# Side-chain replacements in a nanobody against a Legionella acetyltransferase

The site on this Legionella GNAT family acetyltransferase mixes charged, polar and hydrophobic side chains across helices, strands and loops. A binder must cover the nonpolar surface without depriving polar groups of partners. All structures and effects on binding described here are computed, not measured.

Target sequence: MITLREPSAQDETVFISTMKNSRDIHFPFITAPCTSEEFQAYLSRSRQESEQYYIAWNNNQHIIGVFNISGIIRGSFKSAYLGYYASAECLGKGLMSKTLKLVLKEIFTTLELHRIEANIQPTNTASIQLATKNGFIKEGFSPRYLKINGIWQDHFRFALTFEDWLARQLPSSPPKGEDQTTYPIVIENQTFALRSQKRSL

Starting nanobody (VHH): EVQLQASGGGLVQPGGSLRLSCAASGIIRRISSYSWYRQAPGKQREVVATIVPGLGEKYQDSVEGRFTISRDMAKNTVYLQMNSLKPEDTAVYFCNAKTSVGPGEEYWGQGTQVTVSS

Folding the sequences together gives this model.
């Protein structure tokens, strides 16, 4: 079972230990909070209205990974950026992919966002595979996009929209030309009727 | 913390209509679903309709086509429009909100009585 939680002050010791032990899989792409000061800054930022951070936990109270939604802008934009990093101790069991599915559900339902971007360094093959396995589409290339470890790094821009995420949730595609005013969607063993005009489609 | 305030019950004749309201306040950005439940005398509480923000609605078979759940996002209010009411719809109606993040908390409003009789 995977449990998503927002960051909490009680998480500090486990978080720092986990991230220190995960430096080898994070390098050179990201630097996770590894000191009390860095974790406190992360926790403080998690409370901003433009931010929605998740820590994923397994049944043994170990961290699977971290998923940070940042730069949320509403109105006509309804978009944000997604960053993620795994823990070394939970790596290799498909847990990051299972967790990303839960996070995408939060993004497109609870948070009601229309689009989410993941900007990934071209050499970060694991992150690219995770995003593409879960329906993200490469839209472009951004030279010198982010400064990481003192260097402005190139990134591929990956994105996923609500419509494309929703299409992946359908049990099978309806035949073309059928009445599409409503159609069934199954999420968490429940069937919902979605109208074609949802979210200004 | 999420707080729910339900209203709109009353006495109505068979075939009539009522609209229930449920105003939500508190940490509403965490709400993953809203539901209306009802409890008839001598029966267990049962789900009547559910709405998932950003996604859609689901209905109990006995009310589908007659009841409509909806949201007013500006007012953070969930409605149950009940049409073609039958004596079998007589019950106390409760609104419910669930969160999927953290321990998965569930929140209830107070009940509102709906009575359908001649």
């Amino acid at each position: 079972m995977i449990t998503l939680r927002e960051p909490s002050a009680q998480d500090e010791t486990v978080f720092i230990s986990t991230m220190k032990n995960s430096r080898d899989i994070h390098f050179p792409f990201i630097t996770a909070p590894c000191t009390s000061e860095e974790f406190q800054a992360y926790l403080s930022r998690s409370r901003q209205e433009s931010e929605q951070y998740y820590i994923a936990w397994n049944n043994n109270q170990h961290i699977i990974g971290v998923f940070n939604i940042s730069g949320i802008i509403r109105g006509s934009f309804k978009s944000a950026y997604l960053g993620y990093y795994a823990s070394a101790e939970c790596l290799g069991k498909g847990l990051m992919s299972k967790t990303l599915k839960l996070v995408l559900k939060e993004i497109f339902t609870t948070l009601e966002l229309h689009r989410i971007e993941a900007n990934i360094q071209p050499t970060n093959t694991a992150s690219i595979q995770l995003a593409t396995k879960n329906g993200f589409i490469k839209e472009g290339f951004s030279p010198r996009y982010l400064k990481i470890n003192g260097i402005w790094q190139d990134h591929f821009r990956f994105a996923l929209t609500f419509e494309d995420w929703l299409a992946r949730q359908l049990p099978s595609s309806p035949p073309k030309g059928e009445d599409q005013t409503t159609y069934p969607i199954v999420i968490e063993n429940q069937t919902f009727a979605l109208r074609s005009q949802k979210r200004s489609l | 913390e999420v707080q729910l305030q339900a209203s709109g019950g009353g006495l109505v004749q068979p075939g009539g209509s009522l609209r229930l309201s449920c105003a939500a306040s508190g940490i509403i950005r965490r709400i993953s679903s809203y539901s209306w439940y009802r409890q008839a005398p001598g029966k267990q509480r049962e789900v009547v309709a559910t709405i998932v923000p950003g996604l859609g609605e689901k209905y109990q078979d006995s009310v589908e086509g007659r009841f409509t759940i909806s949201r007013d996002m500006a007012k953070n209010t969930v409605y149950l429009q009940m049409n073609s009411l039958k004596p079998e719809d007589t019950a106390v109606y409760f609104c419910n909100a669930k969160t999927s993040v953290g321990p998965g908390e569930e929140y209830w409003g107070q009940g509102t009585q709906v009575t359908v009789s001649s």

Numbering is sequential along each chain and follows no antibody scheme. Every replacement is in the binder, and each round is compared with the parent, the best design up to that point.

## 1. P53S/E57A

In CDR2, Pro53 rests against target Glu112, and Glu57 forms a backbone-to-backbone hydrogen bond with target Ala193. The predicted effect on affinity is detrimental, and the parent is kept. The variant has no reliable pose. Losing proline's rigidity may contribute, but this pair cannot separate the two replacements.

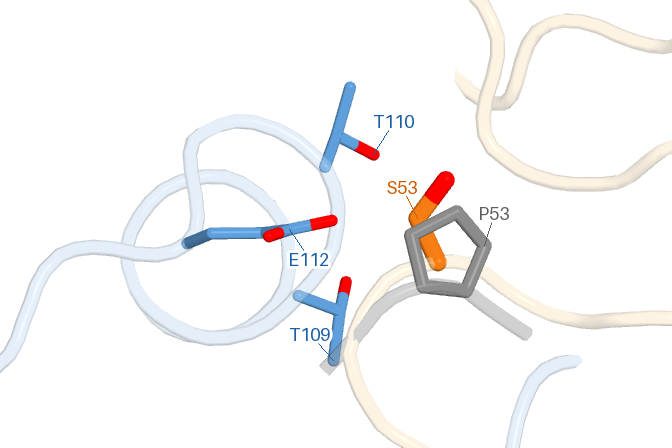
P53S near target Thr109, Thr110 and Glu112, with the old side chain gray, the new one orange and target residues blue. In every panel, a dashed line is a polar contact in that particular model; the text follows the consensus of the predictions, so the two can differ.

## 2. G54A/S100N

The backbone of Gly54 (CDR2) hydrogen-bonds to target Arg199, and Ser100 (CDR3) to target Glu106. With G54A/S100N, the binder is expected to bind more tightly, and it becomes the parent. Ala54 now contacts target Phe162, Asn100 retains the bond to Glu106, and binder Glu57 loses its backbone bond. Burying a methyl group against an aromatic ring may help, although neither replacement is tested alone.

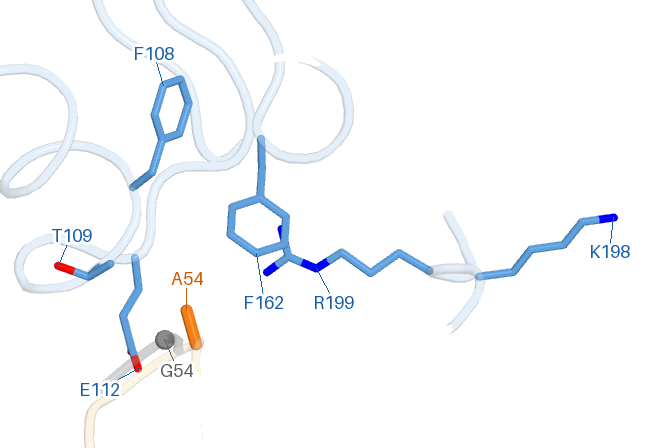
G54A with target Phe108, Thr109, Phe162 and Arg199.

## 3. V52Y/L55I

In CDR2, Val52 lies against target Phe192, and Leu55 against target Thr109 and Ile187. The V52Y/L55I mutant is predicted to bind far less avidly than the parent, which stays. No dependable pose emerges. Tyrosine is much larger than valine, and isoleucine branches closer to the backbone than leucine, so either could disturb the fit.

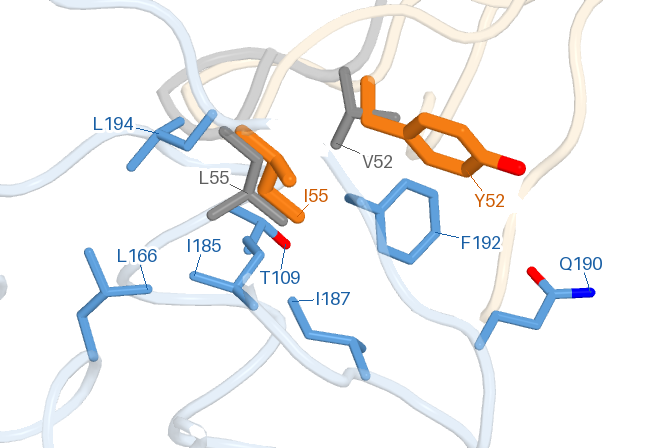
V52Y/L55I with target Thr109, Ile187 and Phe192.

## 4. S32Q/V101A

Ser32 (CDR1) grazes target Thr110, while Val101 (CDR3) nestles against target Arg5, Tyr54 and Glu106. S32Q/V101A leaves the modelled hold on the target much looser, and is discarded. The binder cannot be placed with confidence. Alanine may underfill the space valine occupies, or glutamine may crowd Thr110.

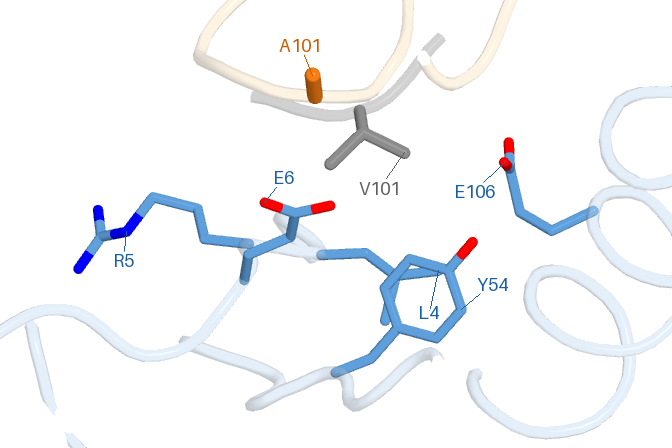
V101A with target Arg5, Tyr54 and Glu106.

## 5. P53S

Pro53, which leans on target Glu112, is now replaced alone. Were the binder to take on P53S, the predicted result would be a loss of binding, so proline stays. Ser53 still contacts Glu112, and the contacts therefore do not explain the loss. Proline's ring plausibly holds CDR2 in a favorable shape.

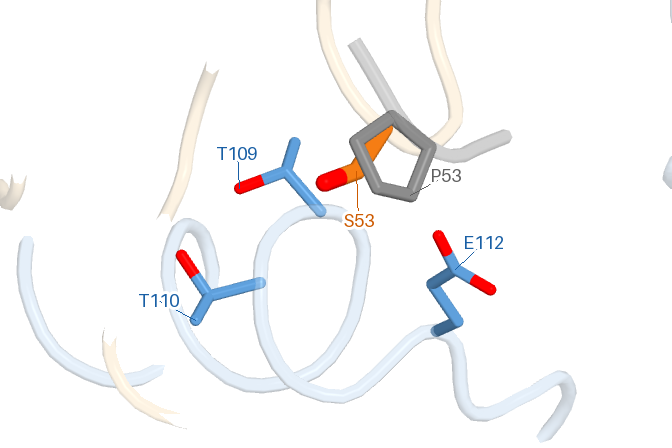
P53S with target Thr109, Thr110 and Glu112.

## 6. I31V/E57A

Ile31 (CDR1) only brushes target Thr110, and Glu57 has no persistent contact in this parent. Essentially no effect on affinity is expected, and the parent is retained. Val31 still brushes Thr110, and Ala57 lightly meets target Phe192. Both positions appear peripheral, which suggests that P53S accounts for the loss in round 1.

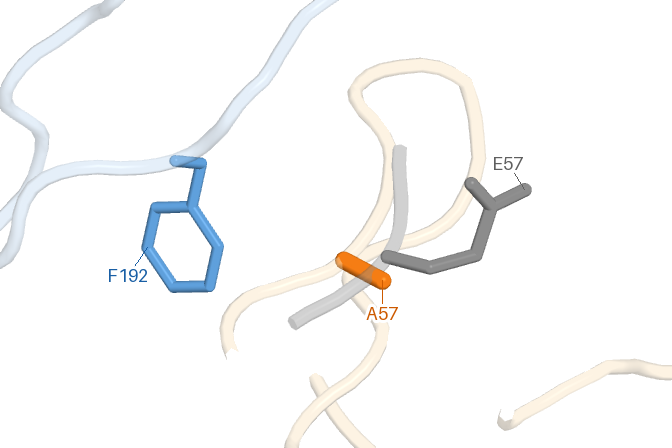
E57A beside target Phe192.

## 7. K58R/G102R

Lys58 (CDR2) skims target Thr191 and Phe192, and Gly102 (CDR3) makes a backbone-to-backbone hydrogen bond with target Leu4. With K58R/G102R, the binder is expected to bind far less tightly, and the pair is dropped. No trustworthy pose is found. K58R conserves charge, so the likelier cause is arginine's bulk where glycine lets the two backbones approach, though this is not isolated.

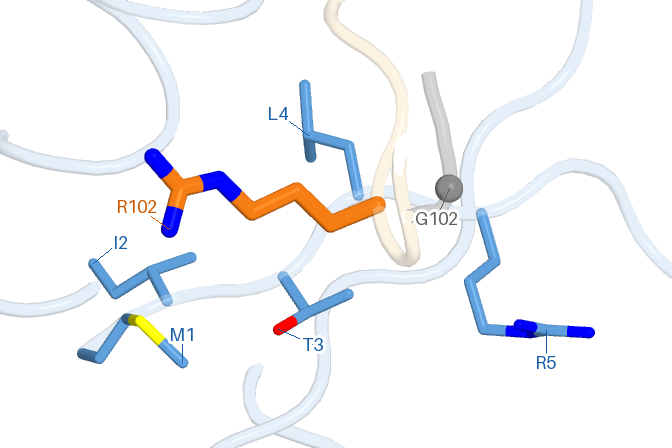
G102R with target Thr3, Leu4 and Arg5.

## 8. R29H/L55Q

Arg29 (CDR1) hydrogen-bonds to target Gln52, and Leu55 contacts target Thr109 and Ile187. The R29H/L55Q mutant is predicted to bind much less avidly, so the parent stands. Its placement is uncertain. Glutamine would bring a polar amide into largely nonpolar surroundings, while histidine lacks arginine's reach and most of its charge. Either could be costly.

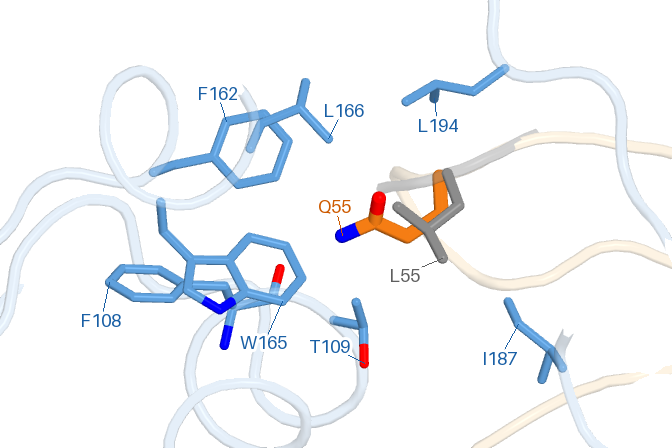
L55Q overlaid on the parent's pose, with target Thr109, Phe162 and Ile187.

## 9. V52S/L55Y

Val52 and Leu55 together cover target Phe192, Thr109 and Ile187. V52S/L55Y leaves the computed hold on the target far looser, and is not carried forward. There is no credible pose to inspect. Serine offers less hydrophobic surface than valine, and tyrosine may not fit where leucine does.

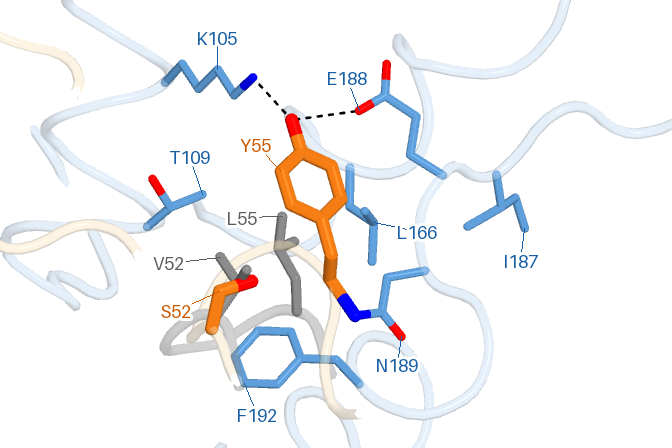
V52S/L55Y with target Thr109, Ile187 and Phe192.

## 10. L55Y

Leu55, seated against target Thr109 and Ile187, is now the only residue changed. Were the binder to take on L55Y, the predicted result would be a large loss of binding, so leucine remains. Again no pose is reliable. This replacement suffices to explain round 9, and suggests that the site is poorly shaped for a rigid, hydroxyl-bearing ring.

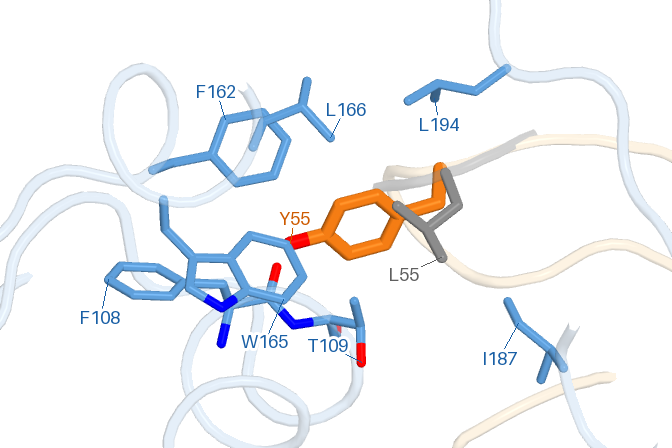
L55Y overlaid on the parent's pose, with target Thr109, Phe162 and Ile187.

## 11. L55G/V101I

Leu55 contacts target Thr109 and Ile187, and Val101 contacts target Arg5, Tyr54 and Glu106. The predicted effect on affinity is detrimental, and the parent is unchanged. Gly55 merely grazes target Ala193 and Leu194. Ile101 keeps Tyr54 and Glu106 but exchanges Arg5 for target Leu4 and Glu6. Lost leucine packing is a plausible cause, although the share of V101I is unknown.

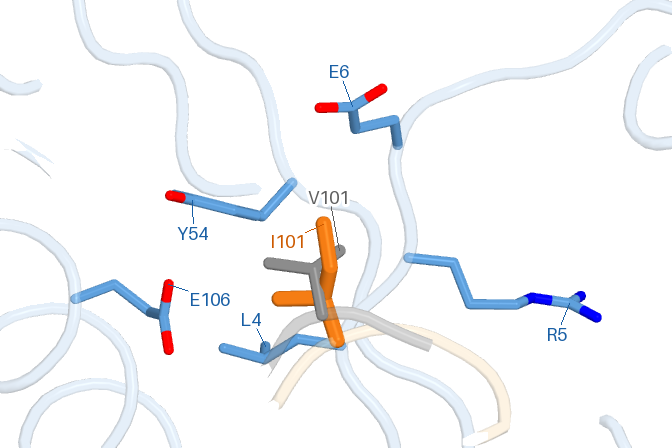
V101I with target Leu4, Arg5, Glu6, Tyr54 and Glu106.

## 12. L55S/K58N

Leu55 sits against target Thr109 and Ile187, while Lys58 lightly touches target Thr191 and Phe192. With L55S/K58N, the binder is expected to bind much less tightly, and both are set aside. The pose is unresolved. Serine probably cannot replace leucine's packing, but glycine accompanies a milder loss in round 11, so serine's polarity or K58N may add to the cost.

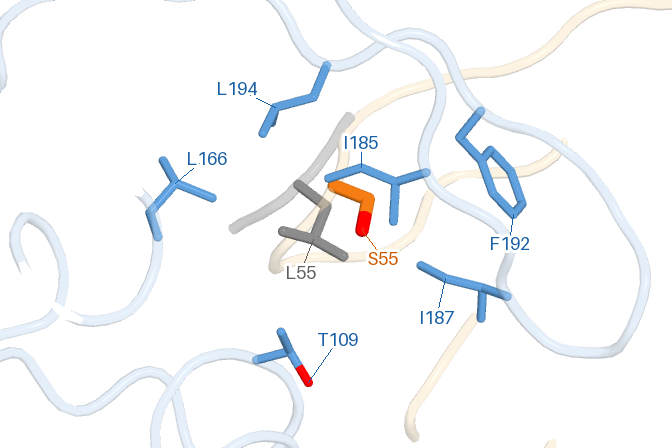
L55S overlaid on the parent's pose, with target Thr109, Ile187 and Phe192.

## 13. I28T/I31L

In CDR1, Ile28 makes no lasting contact and Ile31 just reaches target Thr110. The I28T/I31L mutant is predicted to bind more avidly, and becomes the parent. Thr28 and Leu31 add no contacts themselves. However, binder Arg30 gives up its salt bridge with target Glu6 and settles against target Thr110 and Leu111, despite the nearby like charge of target Arg74. The gain may come from a reshaped loop, and cannot be assigned to either replacement.

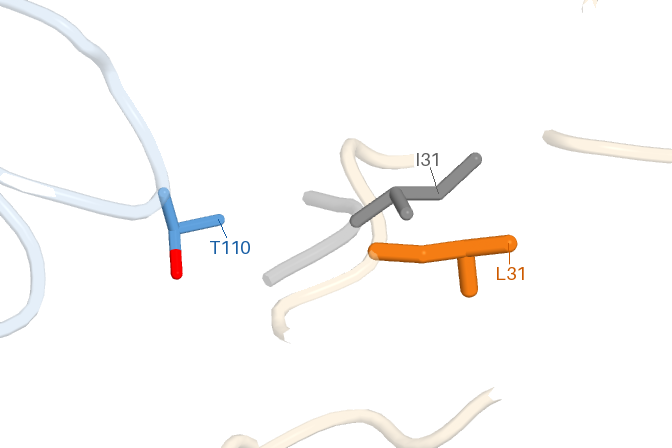
I31L beside target Thr110.

## 14. G56P

Gly56 (CDR2) makes only glancing contact with target Ala193. G56P leaves the modelled hold on the target tighter, and is carried forward. Pro56 packs against Ala193, while binder Glu57 loses a salt bridge it makes with target Arg195 in the preceding parent. The compact ring probably adds nonpolar contact and stiffens the loop, outweighing that lost pairing.

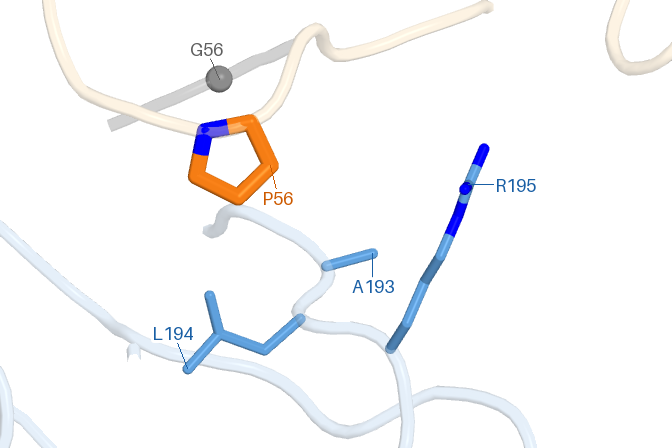
G56P with target Ala193, Leu194 and Arg195.

## 15. P56I/K58Q

Pro56 rests on target Ala193, and Lys58 skims target Thr191. Were the binder to take on P56I/K58Q, the predicted result would be a large loss of binding, so the parent is kept. Ile56 contacts target Ile185 and Phe192. Gln58 also meets Phe192 and hydrogen-bonds to the Thr191 backbone, and the Glu57 salt bridge returns. These added contacts do not explain the loss, which may reflect removal of proline's backbone constraint.

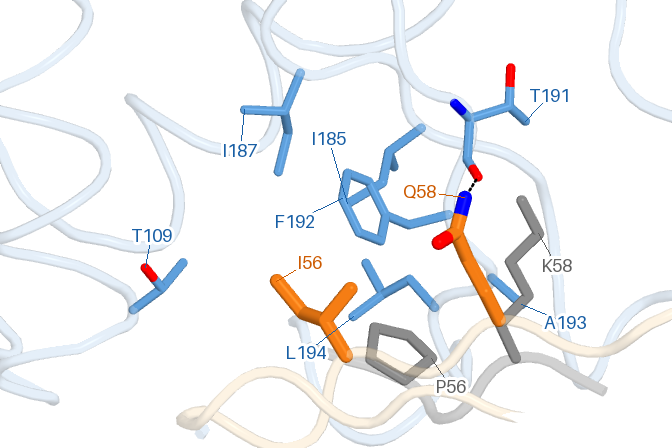
P56I/K58Q with target Ile185, Thr191, Phe192 and Ala193.

## 16. S32A/Y59F

Ser32 now hydrogen-bonds to target Thr110, whereas Tyr59 (CDR2) has no consistent contact. Little or no effect on affinity is expected, and the parent stays. Ala32 lightly touches target Glu106 and Thr110, and Phe59 remains unengaged. Neither hydroxyl seems essential, perhaps because water offers comparable hydrogen bonds.

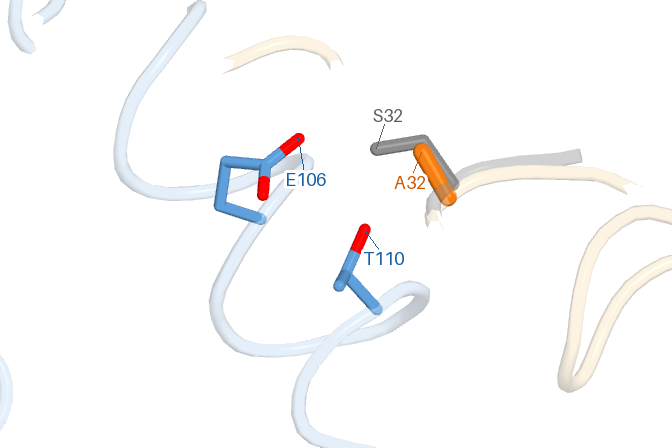
S32A with target Glu106 and Thr110.

## 17. R29F/P56F

In this parent, Arg29 forms a salt bridge with target Glu6, and Pro56 lies against target Ala193. With R29F/P56F, the binder is expected to bind far less tightly, and the pair is rejected. No convincing pose results. Phenylalanine can neither pair with a carboxylate nor constrain the backbone as proline does, so both replacements may contribute.

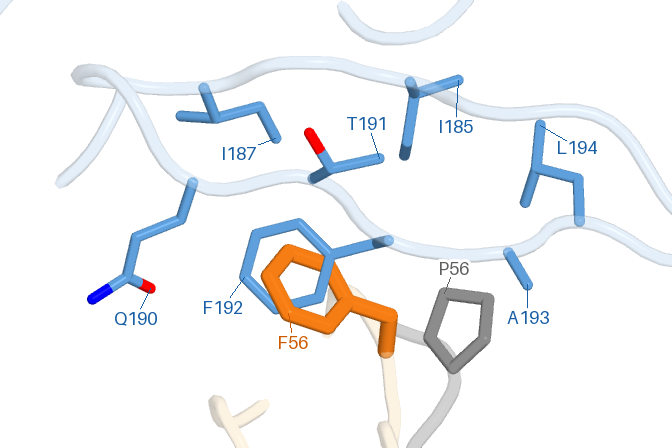
P56F overlaid on the parent's pose, with target Ile185, Phe192 and Ala193.

## The resulting design and the target's preferences

The best design overall comes from round 14 and carries I28T/I31L/G54A/S100N/G56P. It is predicted to bind far better than the starting nanobody, with moderate confidence in the modelled interface.

Final sequence: EVQLQASGGGLVQPGGSLRLSCAASGITRRLSSYSWYRQAPGKQREVVATIVPALPEKYQDSVEGRFTISRDMAKNTVYLQMNSLKPEDTAVYFCNAKTNVGPGEEYWGQGTQVTVSS

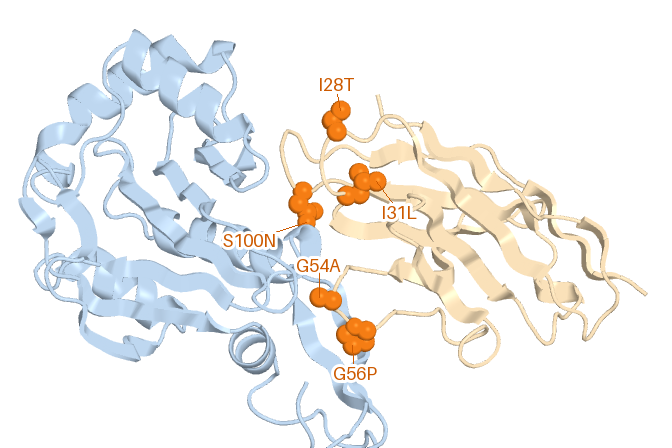
The whole final complex, with the target pale blue, the binder pale orange and side chains that differ from the start as orange spheres.

The predictions favor a compact, nonpolar CDR2 over target Thr109, Phe162, Ile187, Phe192 and Ala193. Leu55 is its center, flanked by Val52 and Ala54, with prolines at 53 and 56. Every variant lacking Leu55 fares worse, though only tyrosine is tested alone. Single replacements also support both prolines.

Around this core, the favored design presents basic side chains to acidic ones: binder Arg29 to target Glu6, and binder Arg30 and framework Arg71 to target Glu112. In CDR3, Asn100 hydrogen-bonds to target Glu106, Val101 fits against target Arg5 and Tyr54, and Gly102 pairs with the target Leu4 backbone. Evidence for these choices rests on paired replacements or modelled contacts alone. Binder positions 31, 32, 57 and 59 appear to tolerate modest changes.

The predictions disfavor aromatic or polar residues at 55 and the removal of either proline. Less directly, they argue against bulk at 102, trimming Val101 and giving up Arg29. Extra contacts alone do not ensure a predicted gain, and the shape of the loop seems to matter at least as much.